The target is a Nudix hydrolase domain-containing protein from Bacillales. Its site includes a helix, the loop leading into it and neighbouring strands.

Target sequence: MKTFFDNNGHQVDFSSKDEFGDAWHVLVLTCWNGRWVVTRHKVRGLEFPGGKREKGETIEEAAVREVYEETGGKVDKLLYLGQYRVHAVSGPFIKSIYFAELTELVRKDDYLETEGPVLLDKLPDHLKTDSRYSFIMRDEVIPLSIDRLRQILPDCKSYQ

The starting design is an 86-residue minibinder: QMPIEQEVMALLKNKGPAGEELRQKIARKMRQNGGYLGISKEKVLEILESLLEDMKAAPDAGTPDMIEQRKLLKEAIAFVKEKIAQ

Predicted starting complex, target first:
Amino acid sequence: MKTFFDNNGHQVDFSSKDEFGDAWHVLVLTCWNGRWVVTRHKVRGLEFPGGKREKGETIEEAAVREVYEETGGKVDKLLYLGQYRVHAVSGPFIKSIYFAELTELVRKDDYLETEGPVLLDKLPDHLKTDSRYSFIMRDEVIPLSIDRLRQILPDCKSYQ
Amino acid sequence: QMPIEQEVMALLKNKGPAGEELRQKIARKMRQNGGYLGISKEKVLEILESLLEDMKAAPDAGTPDMIEQRKLLKEAIAFVKEKIAQ
């Protein structure tokens, strides 16, 4: 388990194990044809797909749904990377983290809160200070998640 | 055609509280095995059978709710076995 502080000053605990309890939020490190798929949130900036689980949904079903809604991506593989717990003022909340490989990226008429998918050959070297990216991208969560992905898929070095 | 994991989850949908609880247990068991989608039908079967053994060994295995959940899980196991045989 790793502990750090996010850009809002909240304590965050990160684990590659399913140990923090039921997650109601998901974050999906998304890839298509060897490139990262982020979305351009109209307010927050560039970020990986994610969102809140709906009633009756598993967190994995939420991951698949959110990727499609925000990017048009059809998930082919979905790998669990871990969880992080944010100690917010309103109380702690838990996000489950997945890696998704897409078979297809379907063009949609509406991406709701986003302007649709953005394809990246790589993430910036100094992501934590890149103001194009949402605050959710700019702490230790993303580097720790990619480290975990490399442990699970050591031959997937194209995801830098 | 839907991935086998999604077919299993669809089979268990609308089976009342026992079905909903079972769907969450299956998802957790798959999560503990490294992923949800993109694994073989044989691996899905292995995961479901492992969950069935866990549930048989649990202290609450004799409760009506847990008996119903295991009944639904056996139906899901039979479904996956049929898909493997095709």
């Amino acid at each position: 388990m790793k502990t750090f502080f996010d850009n809002n000053g909240h304590q965050v605990d990160f684990s590659s194990k399913d140990e923090f309890g039921d997650a109601w939020h998901v974050l999906v490190l998304t890839c298509w044809n060897g490139r990262w798929v982020v979305t351009r949130h109209k307010v927050r900036g560039l970020e990986f797909p994610g969102g809140k689980r709906e009633k009756g949904e598993t967190i994995e079903e939420a991951a698949v749904r959110e990727v499609y809604e925000e990017t048009g991506g059809k998930v082919d593989k979905l790998l669990y990377l871990g969880q992080y717990r944010v100690h917010a003022v309103s109380g702690p909340f838990i996000k489950s983290i997945y890696f998704a490989e897409l078979t297809e990226l379907v063009r949609k008429d509406d991406y709701l809160e986003t302007e649709g998918p953005v394809l990246l050959d790589k993430l910036p070297d100094h992501l934590k200070t890149d103001s194009r990216y949402s605050f959710i991208m700019r702490d230790e969560v993303i580097p720790l998640s990619i480290d975990r992905l490399r442990q699970i898929l050591p031959d997937c070095k194209s995801y830098q | 055609q839907m991935p086998i994991e999604q077919e299993v989850m669809a089979l268990l949908k609308n089976k009342g509280p026992a079905g909903e609880e079972l769907r969450q247990k299956i998802a957790r068991k798959m999560r503990q095995n490294g992923g949800y989608l993109g694994i073989s039908k044989e691996k899905v079967l292995e995961i479901l059978e492992s969950l069935l053994e866990d549930m048989k060994a649990a202290p609450d295995a004799g409760t009506p709710d847990m008996i119903e959940q295991r009944k639904l899980l056996k139906e899901a196991i039979a479904f996956v076995k049929e898909k493997i045989a095709q």

On the target, the site takes in loop residues D18, R53 and G56 to T58, helix residues I59 to E61 and V64, and strand residues V75 to Y80 and Y98. Nothing here is measured: all structures and binding effects are computational predictions.

## Candidate 1

Binder loop residue L37 rests against target K77 and L78 and forms a backbone hydrogen bond with L78. Would L37T bind better or worse than the starting design?

Far worse, by prediction, with no reliable bound structure. Threonine is shorter, more polar and branched near the backbone, so it may support the pairing with the target strand poorly.

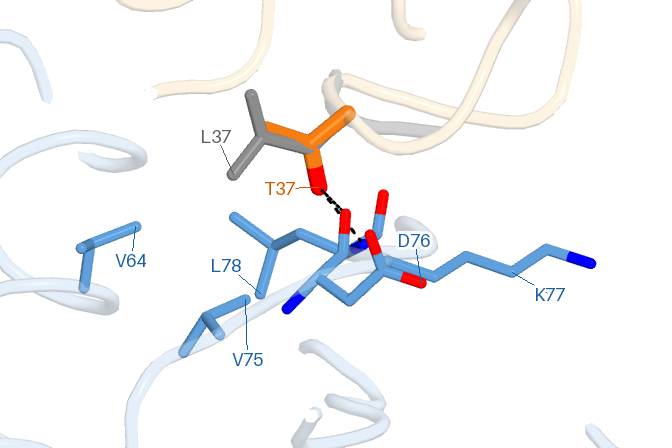
L37T beside target K77 and L78, with the old side chain gray, the new one orange and target residues blue. Dashes in these pictures mark polar contacts in a single prediction; the text follows the consensus of the predictions, so the two can differ.

## Candidate 2

R70, in the binder's fourth helix, has no lasting target contact. Does binding go down with R70I?

No, predicted binding goes up, making this the best design so far. I70 is also off the interface, and binder L37 loses its packing against target L78, so the contacts do not explain the gain.

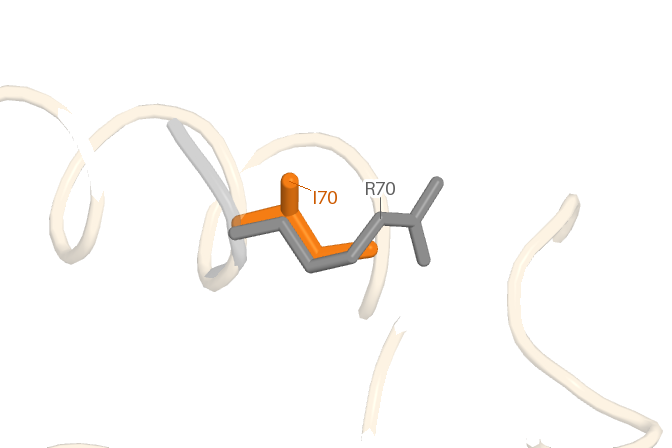
R70I, with no target residue near enough to draw.

## Candidate 3

In the binder loop, L37 pairs its backbone with target L78, while G38 grazes D76 and K77. What is the effect of L37Q with G38R?

It is predicted to be very unfavourable, and no convincing complex emerges. As with threonine, a polar residue at 37 may be the trouble, though arginine could also crowd the strand.

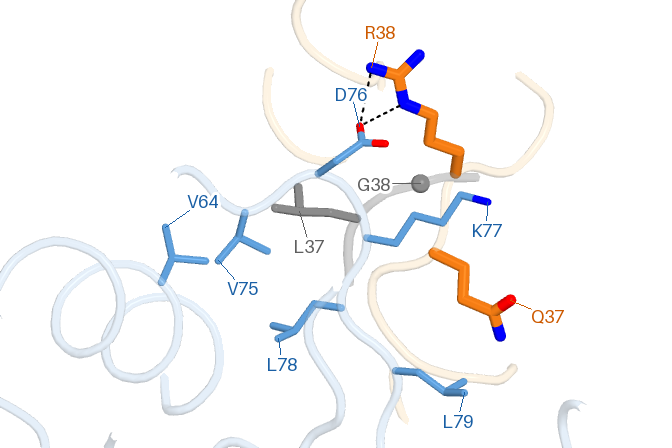
L37Q and G38R near target D76, K77 and L78.

## Candidate 4

In the binder's second helix, A27 lies against target T58. R31 packs against D18, E60 and Y80, forms salt bridges with both acids and hydrogen-bonds to Y98. How does A27R with R31Y change affinity?

It probably lowers it sharply, and the binder's placement becomes uncertain. Tyrosine cannot supply the salt bridges, and arginine may be too large for position 27. Either could be responsible.

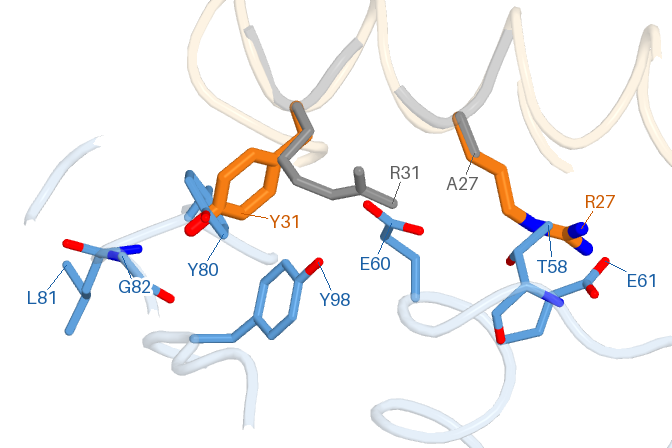
A27R and R31Y laid onto the earlier design's pose, near target T58, E60, Y80 and Y98.

## Candidate 5

Binder A27 touches target T58 with its methyl group. Does A27S enhance binding?

Yes, greatly in the prediction, and the replacement is kept. S27 still meets T58 and adds a hydrogen bond to target E60, while binder R31 gains packing against I59. A hydroxyl likely satisfies the nearby carboxylate while demanding little extra room.

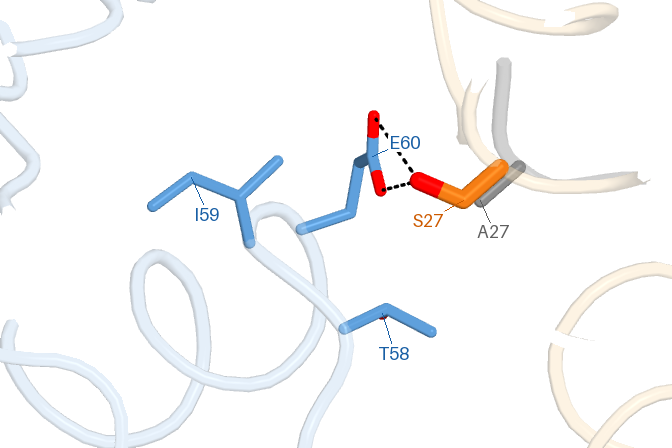
A27S with target T58, I59 and E60.

## Candidate 6

Neither binder I39, in the loop, nor E82, in the fourth helix, holds a steady target contact. Would I39L with E82K bind better or worse than the best design so far?

Better, as modelled, and both are carried forward. Neither new residue engages the target, so the reason is unclear and the credit cannot be divided.

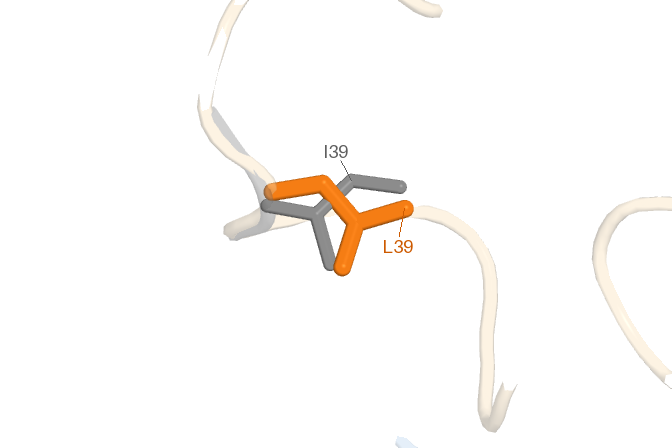
I39L, with no target residue within drawing range.

## Candidate 7

E20, in the binder's second helix, brushes target G56, and loop residue G35 lightly touches L78, L79 and Y80. Does binding go down after E20N with G35Q?

Yes, predicted binding falls. Q35 packs against target L79, while N20 has no steady contact. The added packing is evidently not enough, but the loss cannot be assigned to either replacement alone.

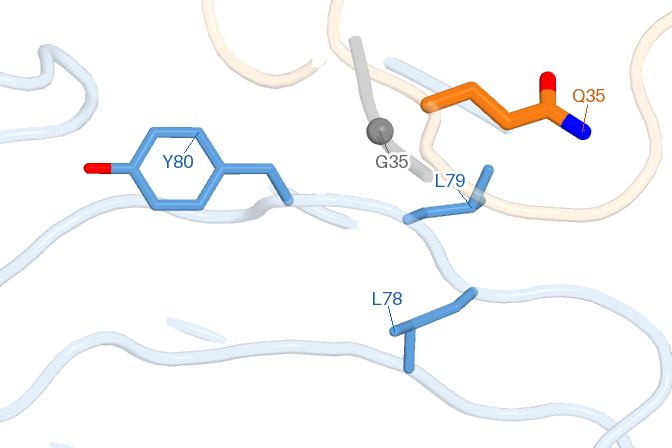
G35Q beside target L78, L79 and Y80.

## Candidate 8

Binder S27 sits against target T58 and hydrogen-bonds to E60. What effect does reversing it with S27A have?

An unfavourable one: computed binding suffers. Alanine keeps the T58 contact, but the hydrogen bond goes, as does the packing of binder R31 against I59. This supports the idea that the hydroxyl matters.

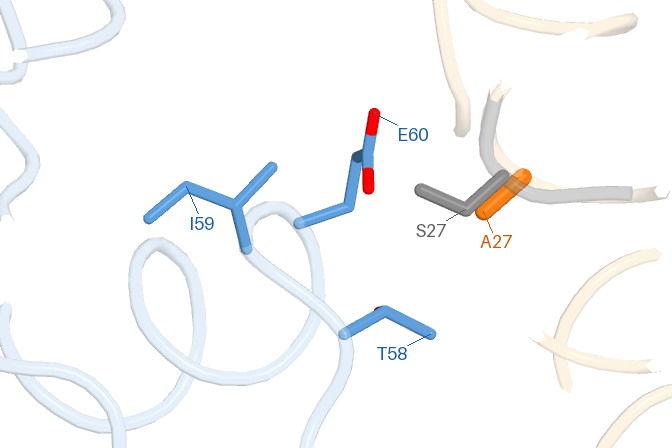
S27A with target T58, I59 and E60.

## Candidate 9

The binder's Q1 has no steady target contact. Loop residue Y36 packs against target E60 and L78 and pairs its backbone with L78. How does Q1S with Y36F change affinity?

It probably leaves it about unchanged, and neither is kept. S1 stays off the interface and F36 retains the tyrosine's contacts, suggesting that the ring and backbone do the work.

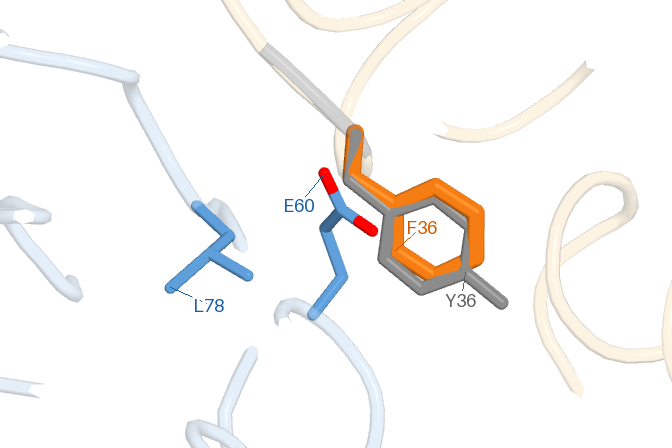
Y36F against target E60 and L78.

## Candidate 10

Binder Y36 again starts against target E60 and L78. Does Y36F alone enhance binding?

No, predicted binding is essentially unaltered, so tyrosine stays. F36 makes the same contacts, and new packing of binder M9 on target T58 and binder E20 on G56 brings no clear benefit. The tyrosine hydroxyl appears dispensable.

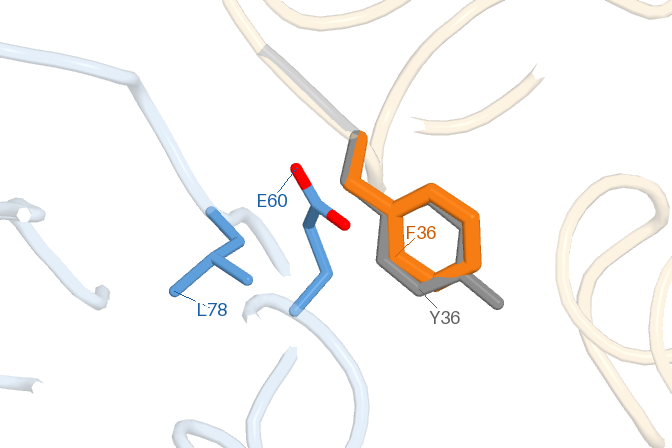
Y36F alone, with target E60 and L78.

## Candidate 11

R28, in the binder's second helix, forms a salt bridge with target D22, and G35 skims L78 to Y80. Would R28K with G35Q bind better or worse than the best design so far?

Better, by prediction, and both are adopted. K28 gives up the salt bridge and only grazes target D18, while Q35 packs against L79. That packing may help, but G35Q also appears in the poorer candidate 7, so its worth alone is unknown.

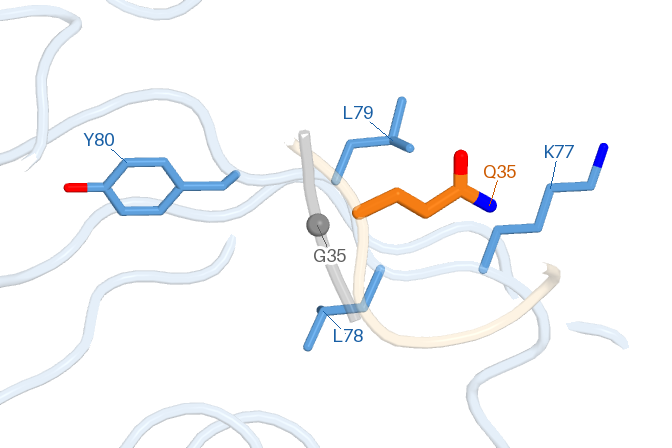
G35Q near target K77, L78, L79 and Y80.

## Candidate 12

Binder M2, near the chain's start, has no steady target contact, and Q6, in the first helix, just reaches target V64. Does binding go down with M2L and Q6L?

Yes, the prediction drops steeply. Neither leucine makes a lasting target contact, and losing so faint a touch hardly explains the drop.

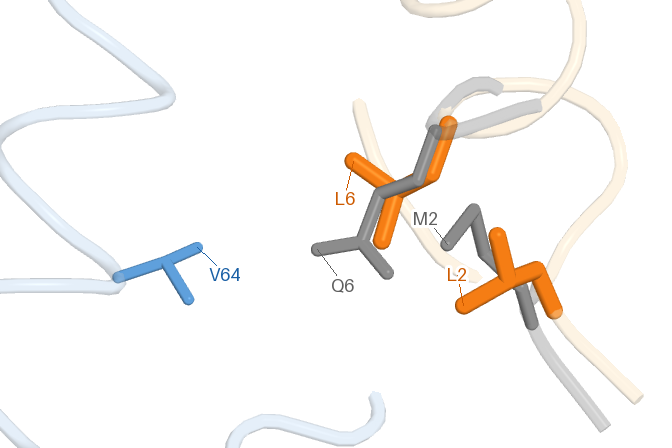
M2L and Q6L, with target V64.

## Candidate 13

Binder Q6 grazes target V64. R23, in the second helix, hydrogen-bonds to the G56 backbone, packs against T58 and forms a salt bridge with E61. What is the effect of Q6L with R23K?

Strongly unfavourable, as computed. Yet K23 keeps all these contacts. L6 brushes target E61, binder M9 gains packing on E61, and binder R31 loses it on I59. Q6L, shared with the previous candidate, is the likelier culprit, though R23K is not cleared.

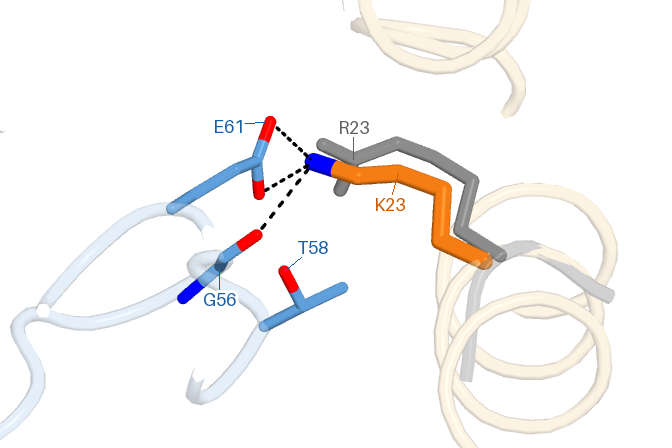
R23K with target G56, T58 and E61.

## Candidate 14

Binder S27 nestles against target T58 and bonds to E60. How does S27H change affinity?

It probably lowers it greatly, leaving no dependable bound structure. Histidine can form hydrogen bonds, but its ring is likely too bulky here. That fits the tolerance of alanine and the poor result with arginine in candidate 4.

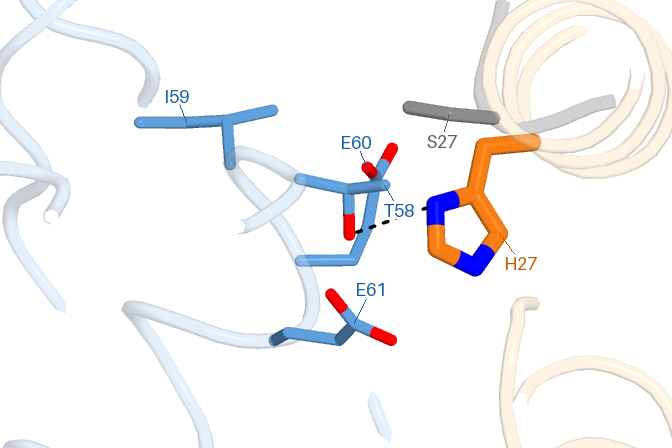
S27H near target T58, I59, E60 and E61.

## Candidate 15

Binder M2 lacks any steady target contact. Does M2L alone enhance binding?

No, modelled binding is about the same, and methionine stays. L2 is likewise off the interface. This points to Q6L as the main cause of the loss in candidate 12, perhaps through an effect on the binder's own fold.

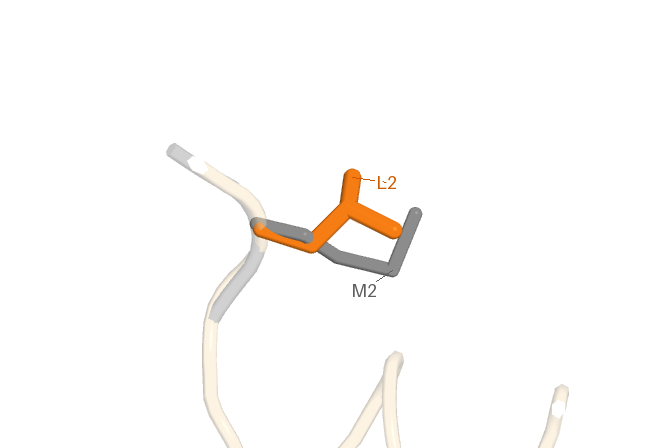
M2L, with no target residue close enough to show.

## Candidate 16

Binder K28 only just touches target D18. Would K28Q bind better or worse than the best design so far?

Neither: the prediction is about level, and lysine remains. Q28 grazes D18 in the same way, so a positive charge seems unnecessary at this peripheral position.

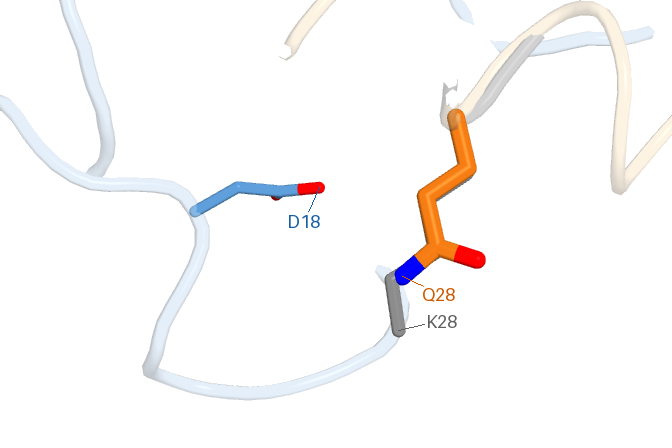
K28Q near target D18.

## The final design

The best design overall is candidate 11, carrying A27S, R28K, G35Q, I39L, R70I and E82K. It is predicted to bind far better than the start, with a confidently modelled interface.

Final sequence: QMPIEQEVMALLKNKGPAGEELRQKISKKMRQNGQYLGLSKEKVLEILESLLEDMKAAPDAGTPDMIEQIKLLKEAIAFVKKKIAQ

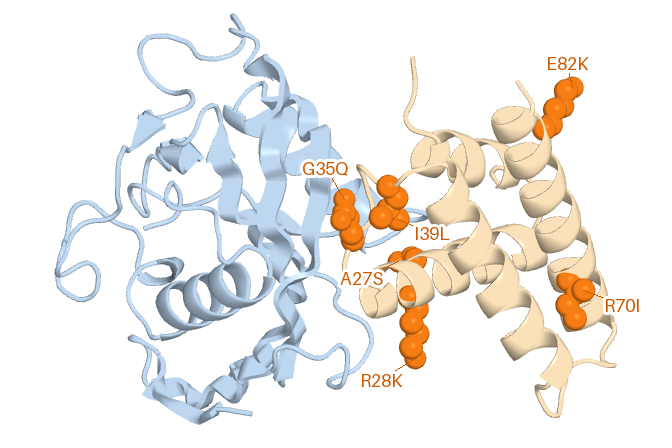
The final complex, with the target pale blue, the binder pale orange and side chains that differ from the start as orange spheres.

## What this target wants

The predictions favour a helix lying across target T58, E60 and E61, followed by a loop paired with the target strand. On the binder's helix, position 27 is best served by serine, small and able to hydrogen-bond to E60. R31 supplies positive charge to target D18 and E60 and packs against I59 and Y80. R23 reaches G56 and E61, Q24 bonds to the E57 backbone, and both join binder M9 in packing against T58.

In the binder's loop, G34 pairs with the backbone of target Y80, and Y36 and L37 with that of L78. Tyrosine and phenylalanine both suit 36, while 37 favours leucine against V75, K77 and L78. Q35 adds packing on L79, of uncertain value alone.

The predictions argue against bulk at 27, polar residues at 37 and probably leucine at 6. R31 is safest kept, although its only replacement comes paired with another. Positions 2 and 28 tolerate the single replacements tried, and changes away from the interface can improve predicted binding for reasons the contacts do not reveal.